# Reshaping a nanobody against quinoa glutathione transferase

The target is a glutathione transferase from Chenopodium quinoa, possibly a single domain of it. The site is mostly helical, mixing aromatic and aliphatic side chains with charged ones.

Target sequence: MANIVVWMEVKAHRFDPIATKLIHELLFTDFFGKEIDNAFVEENEAQLAKVLDVYKARLAMSKYLACKYFTLADLDHMPALQYLMRTKVKQLIDERPHVSAWCKDGLTRLAWEKVWALQEKRLKWLN

Starting binder, a nanobody of 120 residues: EVQLVESGGGLVQAGGSLRLSCAASGFSIRYELTTWYRQAPGKEREWVAAIALYGFTYYADSVKGRFTISRDNSKNTVYLQMNSLKPEDTAVYYCNVRVALGIDGDIDYWGQGTQVTVSS

Numbering runs sequentially along each chain, without an antibody scheme. All structures and interface effects here come from computational prediction, not measurement. Each round makes swaps in the binder and is compared with the template, the best design so far.

## Round 1: Leu33Gln and Tyr54Val

Leu33, in CDR1, rests on the target's Phe28. Tyr54, in CDR2, hydrogen-bonds to target Asp16 and lies against Thr20 and Ala80. How do glutamine and valine fare?

The design is predicted to bind more weakly. Gln33 only grazes the target's aromatics, and Val54 keeps just Thr20. Either loss of packing could be responsible.

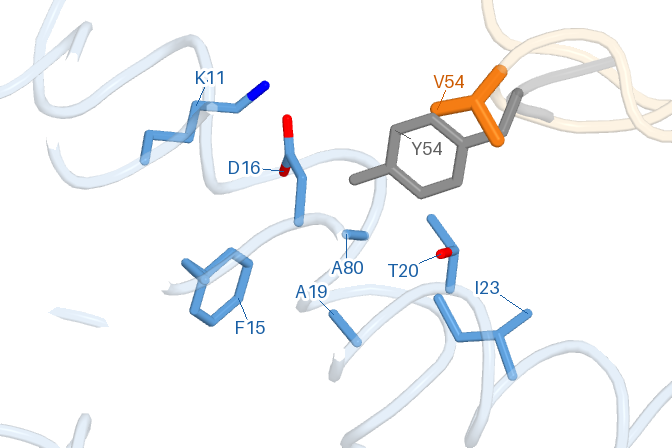
Tyr54Val near target Asp16, Thr20 and Ala80, with the old side chain gray, the new one orange and the target's residues blue. Dashes in these pictures mark polar contacts in a single prediction; the description keeps to bonds found in a majority of the models.

## Round 2: Tyr54Arg and Phe56Tyr

Tyr54 meets the target's Asp16, while its CDR2 neighbor Phe56 covers target Thr20 and His24. What do a positive charge and a hydroxyl bring?

The pair is predicted to be harmless, and the template stays. Arg54 forms a salt bridge with Asp16 and a hydrogen bond with Thr20, perhaps offset by leaving Ala80 and nearing the target's positive Lys11. Tyr56 packs as phenylalanine does.

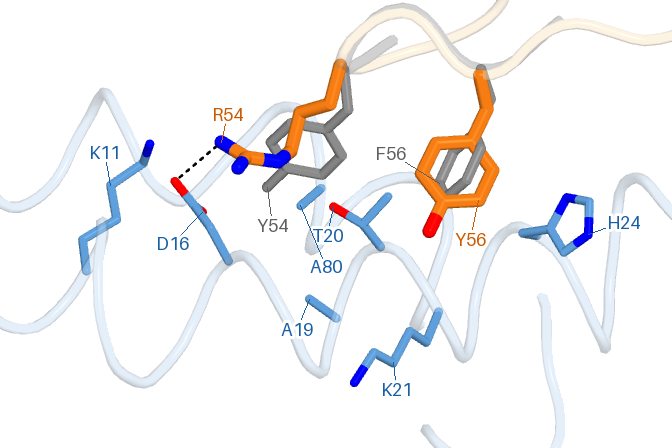
Tyr54Arg and Phe56Tyr with target Lys11, Asp16, Thr20 and His24.

## Round 3: Glu32Pro and Ile103Asp

Glu32, in CDR1, forms a salt bridge with the target's Lys114. Ile103, in CDR3, leans on target Met85 and bonds to Arg86 through its backbone. Can proline and aspartate take over?

This is expected to be a far weaker binder. The pose shifts, the salt bridge disappears, and Asp103 finds no lasting partner. Losing a charge pair and a hydrophobic contact together probably loosens the fit.

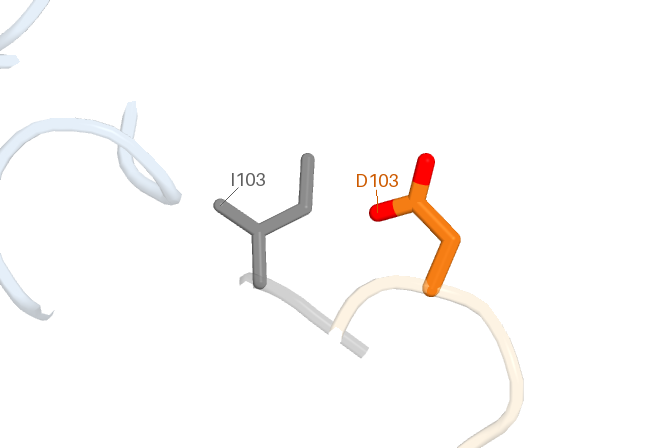
Ile103Asp, with the old binder laid onto the new pose and no target residue near enough to draw.

## Round 4: Ala52Met and Asp106Ser

Ala52, in CDR2, touches the target's Phe28, and Asp106, in CDR3, pairs with target Arg86. What follows from enlarging one and neutralizing the other?

Predicted binding is about the same. Met52 also reaches target Ile23, while Ser106 loses the salt bridge. The effects may cancel, or both may be small.

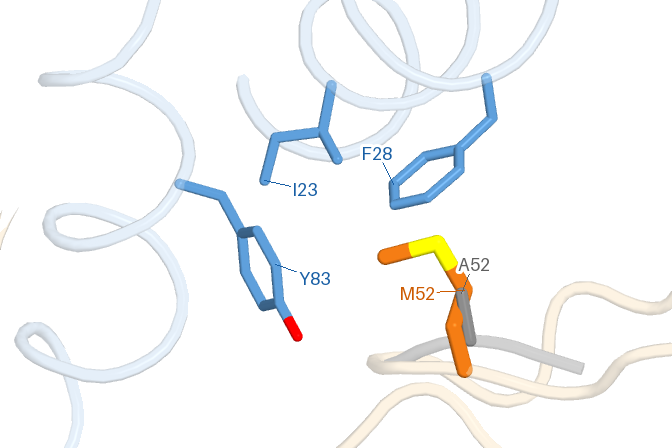
Ala52Met beside target Ile23, Phe28 and Tyr83.

## Round 5: Asp106Glu

Asp106 holds its salt bridge to the target's Arg86 with a short side chain. Does a longer acid change things?

The swap is predicted to be harmless. Glu106 keeps the bridge, presumably by flexing, although the binder's Ile103 loses its backbone bond to Arg86.

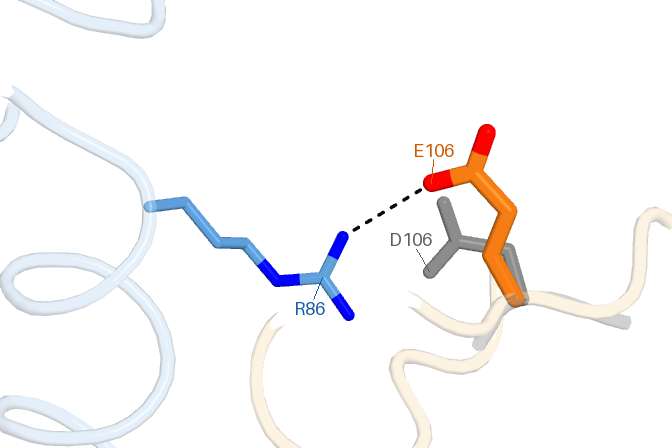
Asp106Glu with target Arg86.

## Round 6: Leu53Val and Tyr58Lys

In CDR2, Leu53 sits against the target's Pro79 and Tyr83. Tyr58 hydrogen-bonds to target His24 and presses on it, Phe28 and Phe32. Will valine and lysine suit these places?

The model predicts weaker binding. Val53 retains leucine's partners, but Lys58 reaches only Phe32. That makes position 58 the likelier cause, though it is not tested alone.

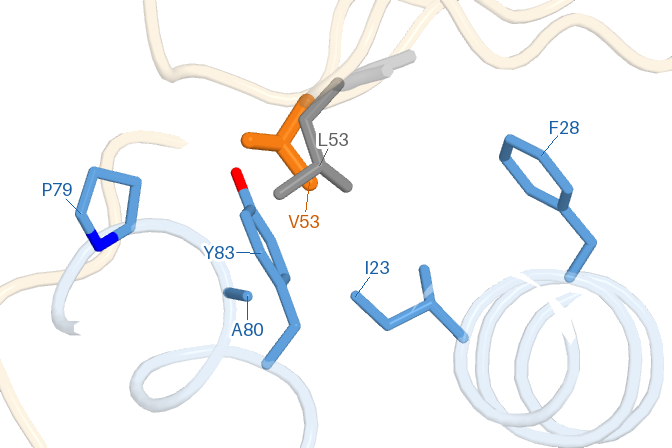
Leu53Val among target Ile23, Pro79 and Tyr83.

## Round 7: Gly26Tyr

Gly26, in CDR1, skims the target's Ala117, Leu118 and Lys121. What does a large ring do here?

It is predicted to be harmless. Other binder residues settle against Leu118, but Tyr26 itself hardly engages, suggesting a position at the rim.

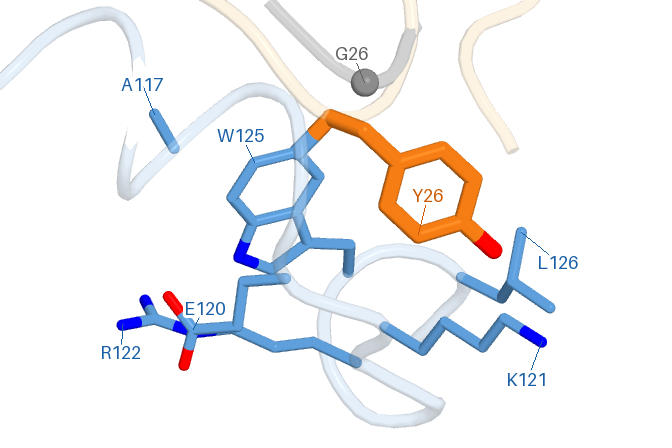
Gly26Tyr near target Ala117, Glu120 and Lys121.

## Round 8: Arg30Glu and Gly105Ser

Arg30, in CDR1, has no steady partner on the target. Gly105, in CDR3, bonds to target Arg86 through its backbone. Do a charge reversal and a small side chain matter?

The result is expected to be a stronger binder, and both swaps enter the template. Glu30 remains free, Ser105 keeps the backbone bond, and the binder's Leu33 gains target Phe32. These contacts explain little. Serine might steady the loop, or glutamate might suit the site's positive charges, but neither can be credited separately.

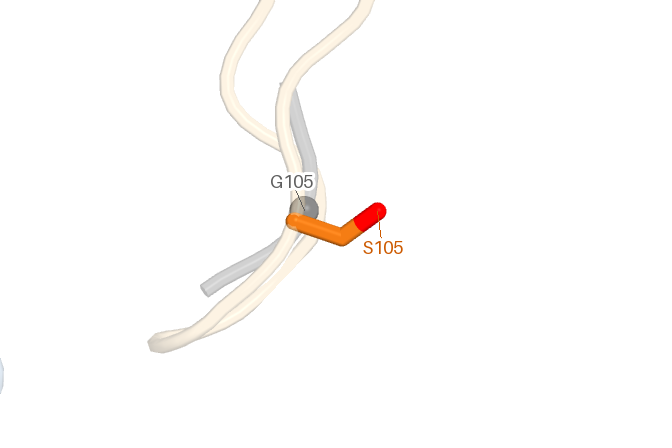
Gly105Ser, with no target residue near enough to draw.

## Round 9: Tyr58Phe and Leu101Tyr

Tyr58 offers its hydroxyl to the target's His24, and Leu101, in CDR3, lies along target Lys114. What happens when the first loses that hydroxyl and the second becomes aromatic?

Together they are predicted to be harmful. Phe58 keeps the packing without the hydrogen bond. Tyr101 adds target Val115, while the binder's Leu33 loses target Phe28 and Phe32. The missing bond or the added bulk could be responsible.

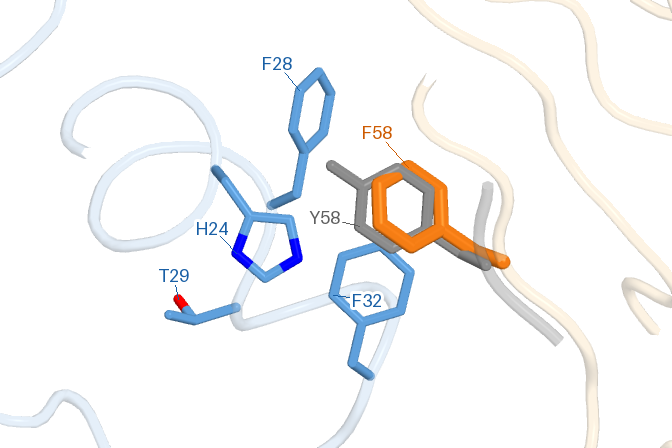
Tyr58Phe with target His24, Phe28 and Phe32.

## Round 10: Phe56Leu

Phe56 spreads its ring over the target's Thr20 and His24. How does a smaller, branched side chain compare?

The design is predicted to bind more tightly, and Leu56 joins the template. Its partners are unchanged, so contacts alone give no reason. Leucine may simply fit this helix surface better than a flat ring.

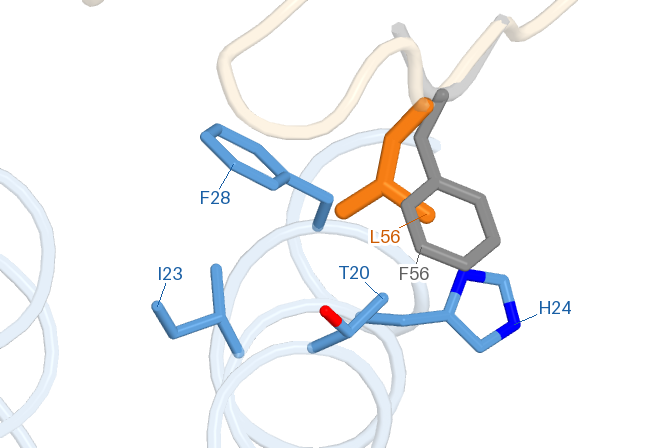
Phe56Leu against target Thr20 and His24.

## Round 11: Leu53Tyr and Tyr58Ser

In this template, Leu53 nestles among the target's Ile23, Ala80 and Tyr83, while Tyr58 spans target His24, Phe28 and Phe32. Can the first grow as the second shrinks?

Binding is predicted to be much weaker. Tyr53 adds target Pro79 and a backbone hydrogen bond with His24, but Ser58 retains only Phe32, and the binder's Leu56 leaves target Thr20. Uncovering the aromatic patch probably costs, and crowding at 53 may contribute.

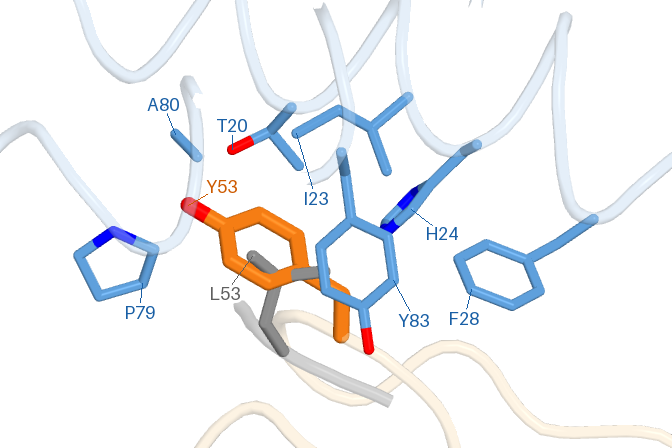
Leu53Tyr amid target Ile23, His24, Pro79, Ala80 and Tyr83.

## Round 12: Tyr54Ile and Ser105Asp

Tyr54 covers the target's Asp16, Ala19, Thr20 and Ala80, and Ser105's backbone bonds to target Arg86. What comes of isoleucine and aspartate?

This is expected to be a weaker binder. Asp105 preserves the backbone bond, whereas Ile54 only brushes the surface. As in round 1, the binder's Trp47 and Ala50 slide from target Phe32 to Phe31. The resemblance suggests that short, branched residues at 54 lack the reach, though both come with a second swap.

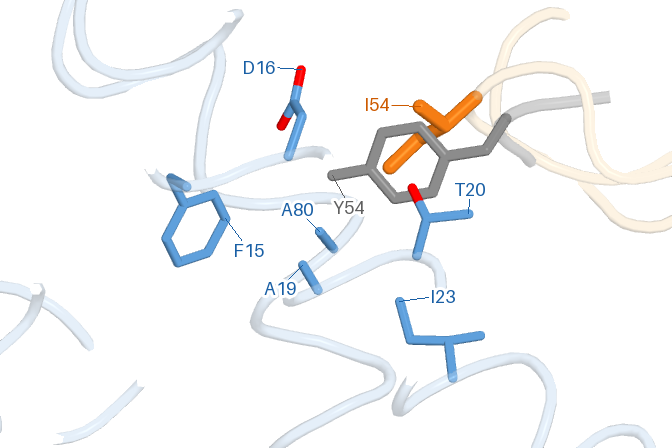
Tyr54Ile near target Asp16, Thr20 and Ala80.

## Round 13: Tyr31Gly

Tyr31, in CDR1, rests on the target's Pro79 and makes a backbone hydrogen bond with target Tyr83. What if its side chain goes?

Removing it is predicted to be harmless. Gly31 makes little contact, but the binder's Leu53 shifts onto Pro79, which may compensate.

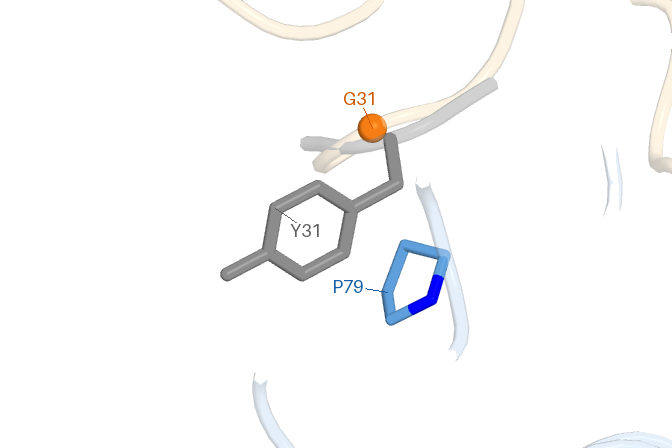
Tyr31Gly beside target Pro79.

## Round 14: Tyr54Arg

Tyr54 both packs against the target's Asp16 and hydrogen-bonds to it. How does arginine do on its own?

Predicted affinity holds about level. Arg54 lies along Asp16 and target Thr20, with a salt bridge to the first and a hydrogen bond to the second. Its length and polar bonds apparently make up for the ring.

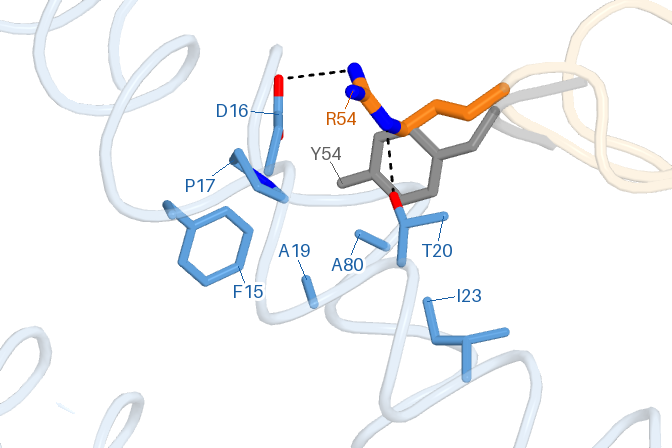
Tyr54Arg with target Asp16, Ala19 and Thr20.

## Round 15: Gly26Phe

Gly26 lightly touches the target's Ala117 and Lys121. What does a purely hydrophobic ring do?

The design is expected to bind about as well as the template. Phe26 settles on Lys121, but this peripheral contact seems to be worth little.

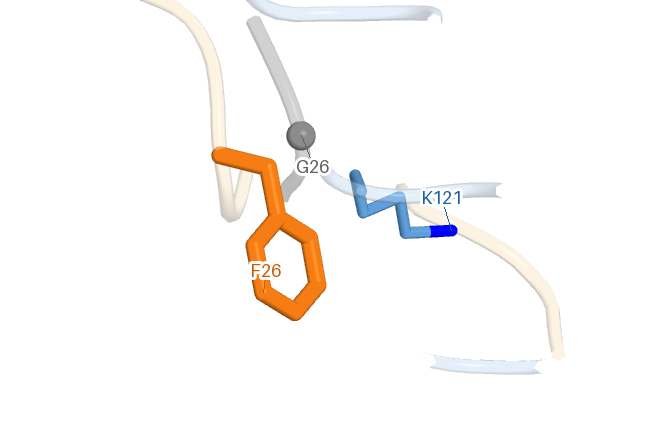
Gly26Phe next to target Lys121.

## Round 16: Tyr58Leu and Ile103Met

Tyr58 bonds to the target's His24 beside Phe28 and Phe32, and Ile103 leans on target Met85. How do leucine and methionine serve?

The combination is predicted to be harmful. Met103 extends to target Lys90 and Leu107, while Leu58 keeps the phenylalanines but loses His24. Every replacement of Tyr58 so far gives up that hydrogen bond, making it a plausible common cause.

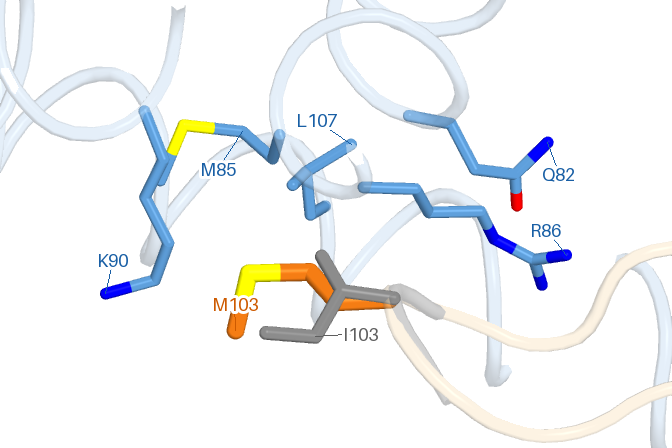
Ile103Met among target Met85, Arg86, Lys90 and Leu107.

## Round 17: Tyr54Phe

Tyr54's hydrogen bond goes to the target's Asp16. What happens without the hydroxyl?

The swap is predicted to be harmless. Phe54 loses the bond but still covers target Asp16, Ala19, Thr20 and Ala80, so coverage appears to matter more here.

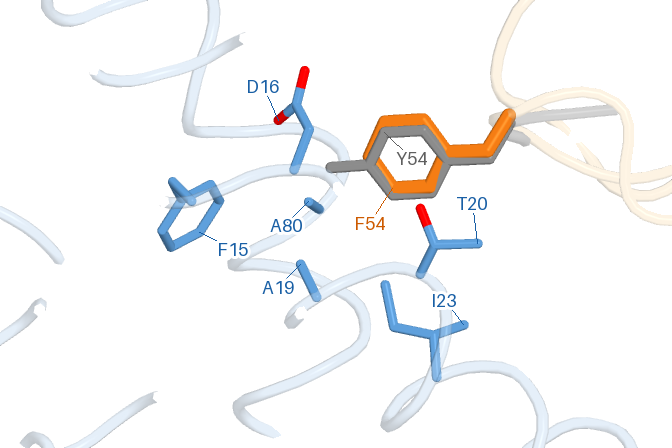
Tyr54Phe over target Asp16, Ala19, Thr20 and Ala80.

## Round 18: Gly26Lys and Ala100Pro

Gly26 lies near the target's Lys121. Ala100, in CDR3, touches target Gln82 and Tyr83, with a backbone bond to Lys114. What do a charge and a rigid ring change?

Predicted binding barely moves, and neither swap is kept. Lys26 rests against Lys121, and Pro100 preserves alanine's contacts, suggesting the loop already accommodates proline.

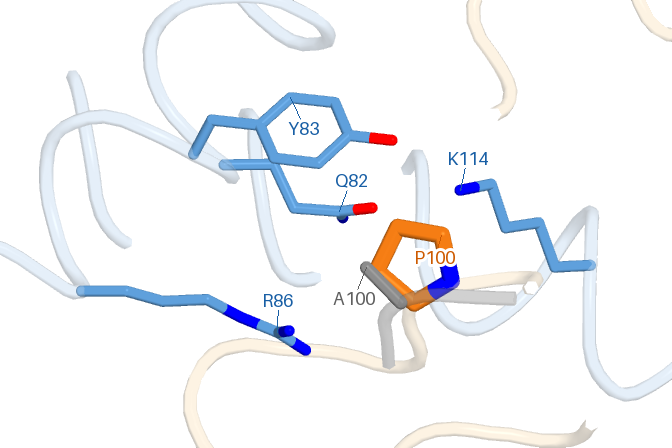
Ala100Pro with target Gln82, Tyr83 and Lys114.

## What this target wants from a binder

The best design is the template from round 10, carrying Arg30Glu, Phe56Leu and Gly105Ser. It has a confidently modelled interface and is predicted to bind far more tightly than the start.

Final sequence: EVQLVESGGGLVQAGGSLRLSCAASGFSIEYELTTWYRQAPGKEREWVAAIALYGLTYYADSVKGRFTISRDNSKNTVYLQMNSLKPEDTAVYYCNVRVALGIDSDIDYWGQGTQVTVSS

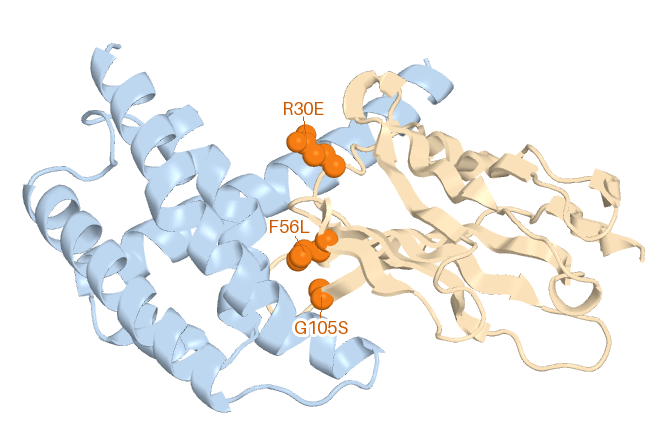
The final complex, with the target pale blue, the binder pale orange and side chains that differ from the start as orange spheres.

The predictions favor hydrophobic cover for the target's Phe28 and Phe32, supplied by binder Leu33, Trp47, Ala50, Ala52 and Tyr58. Tyrosine looks preferable at 58, where it also bonds to target His24, though every replacement is paired with another swap. Position 54 appears to need reach toward target Asp16 and Thr20, which tyrosine, phenylalanine and arginine all provide. Leucine at 56 is the one swap predicted to help on its own, and leucine at 53 is not bettered.

Elsewhere, the models favor keeping Glu32 against target Lys114, a hydrophobic residue at 103 against target Met85, and CDR3's backbone bonds to target Arg86. Glu30 and Ser105 are favored as a pair, while positions 26, 31, 100 and 106 look tolerant. The predictions argue against short, branched residues at 54, replacing Tyr58, and combining proline at 32 with aspartate at 103.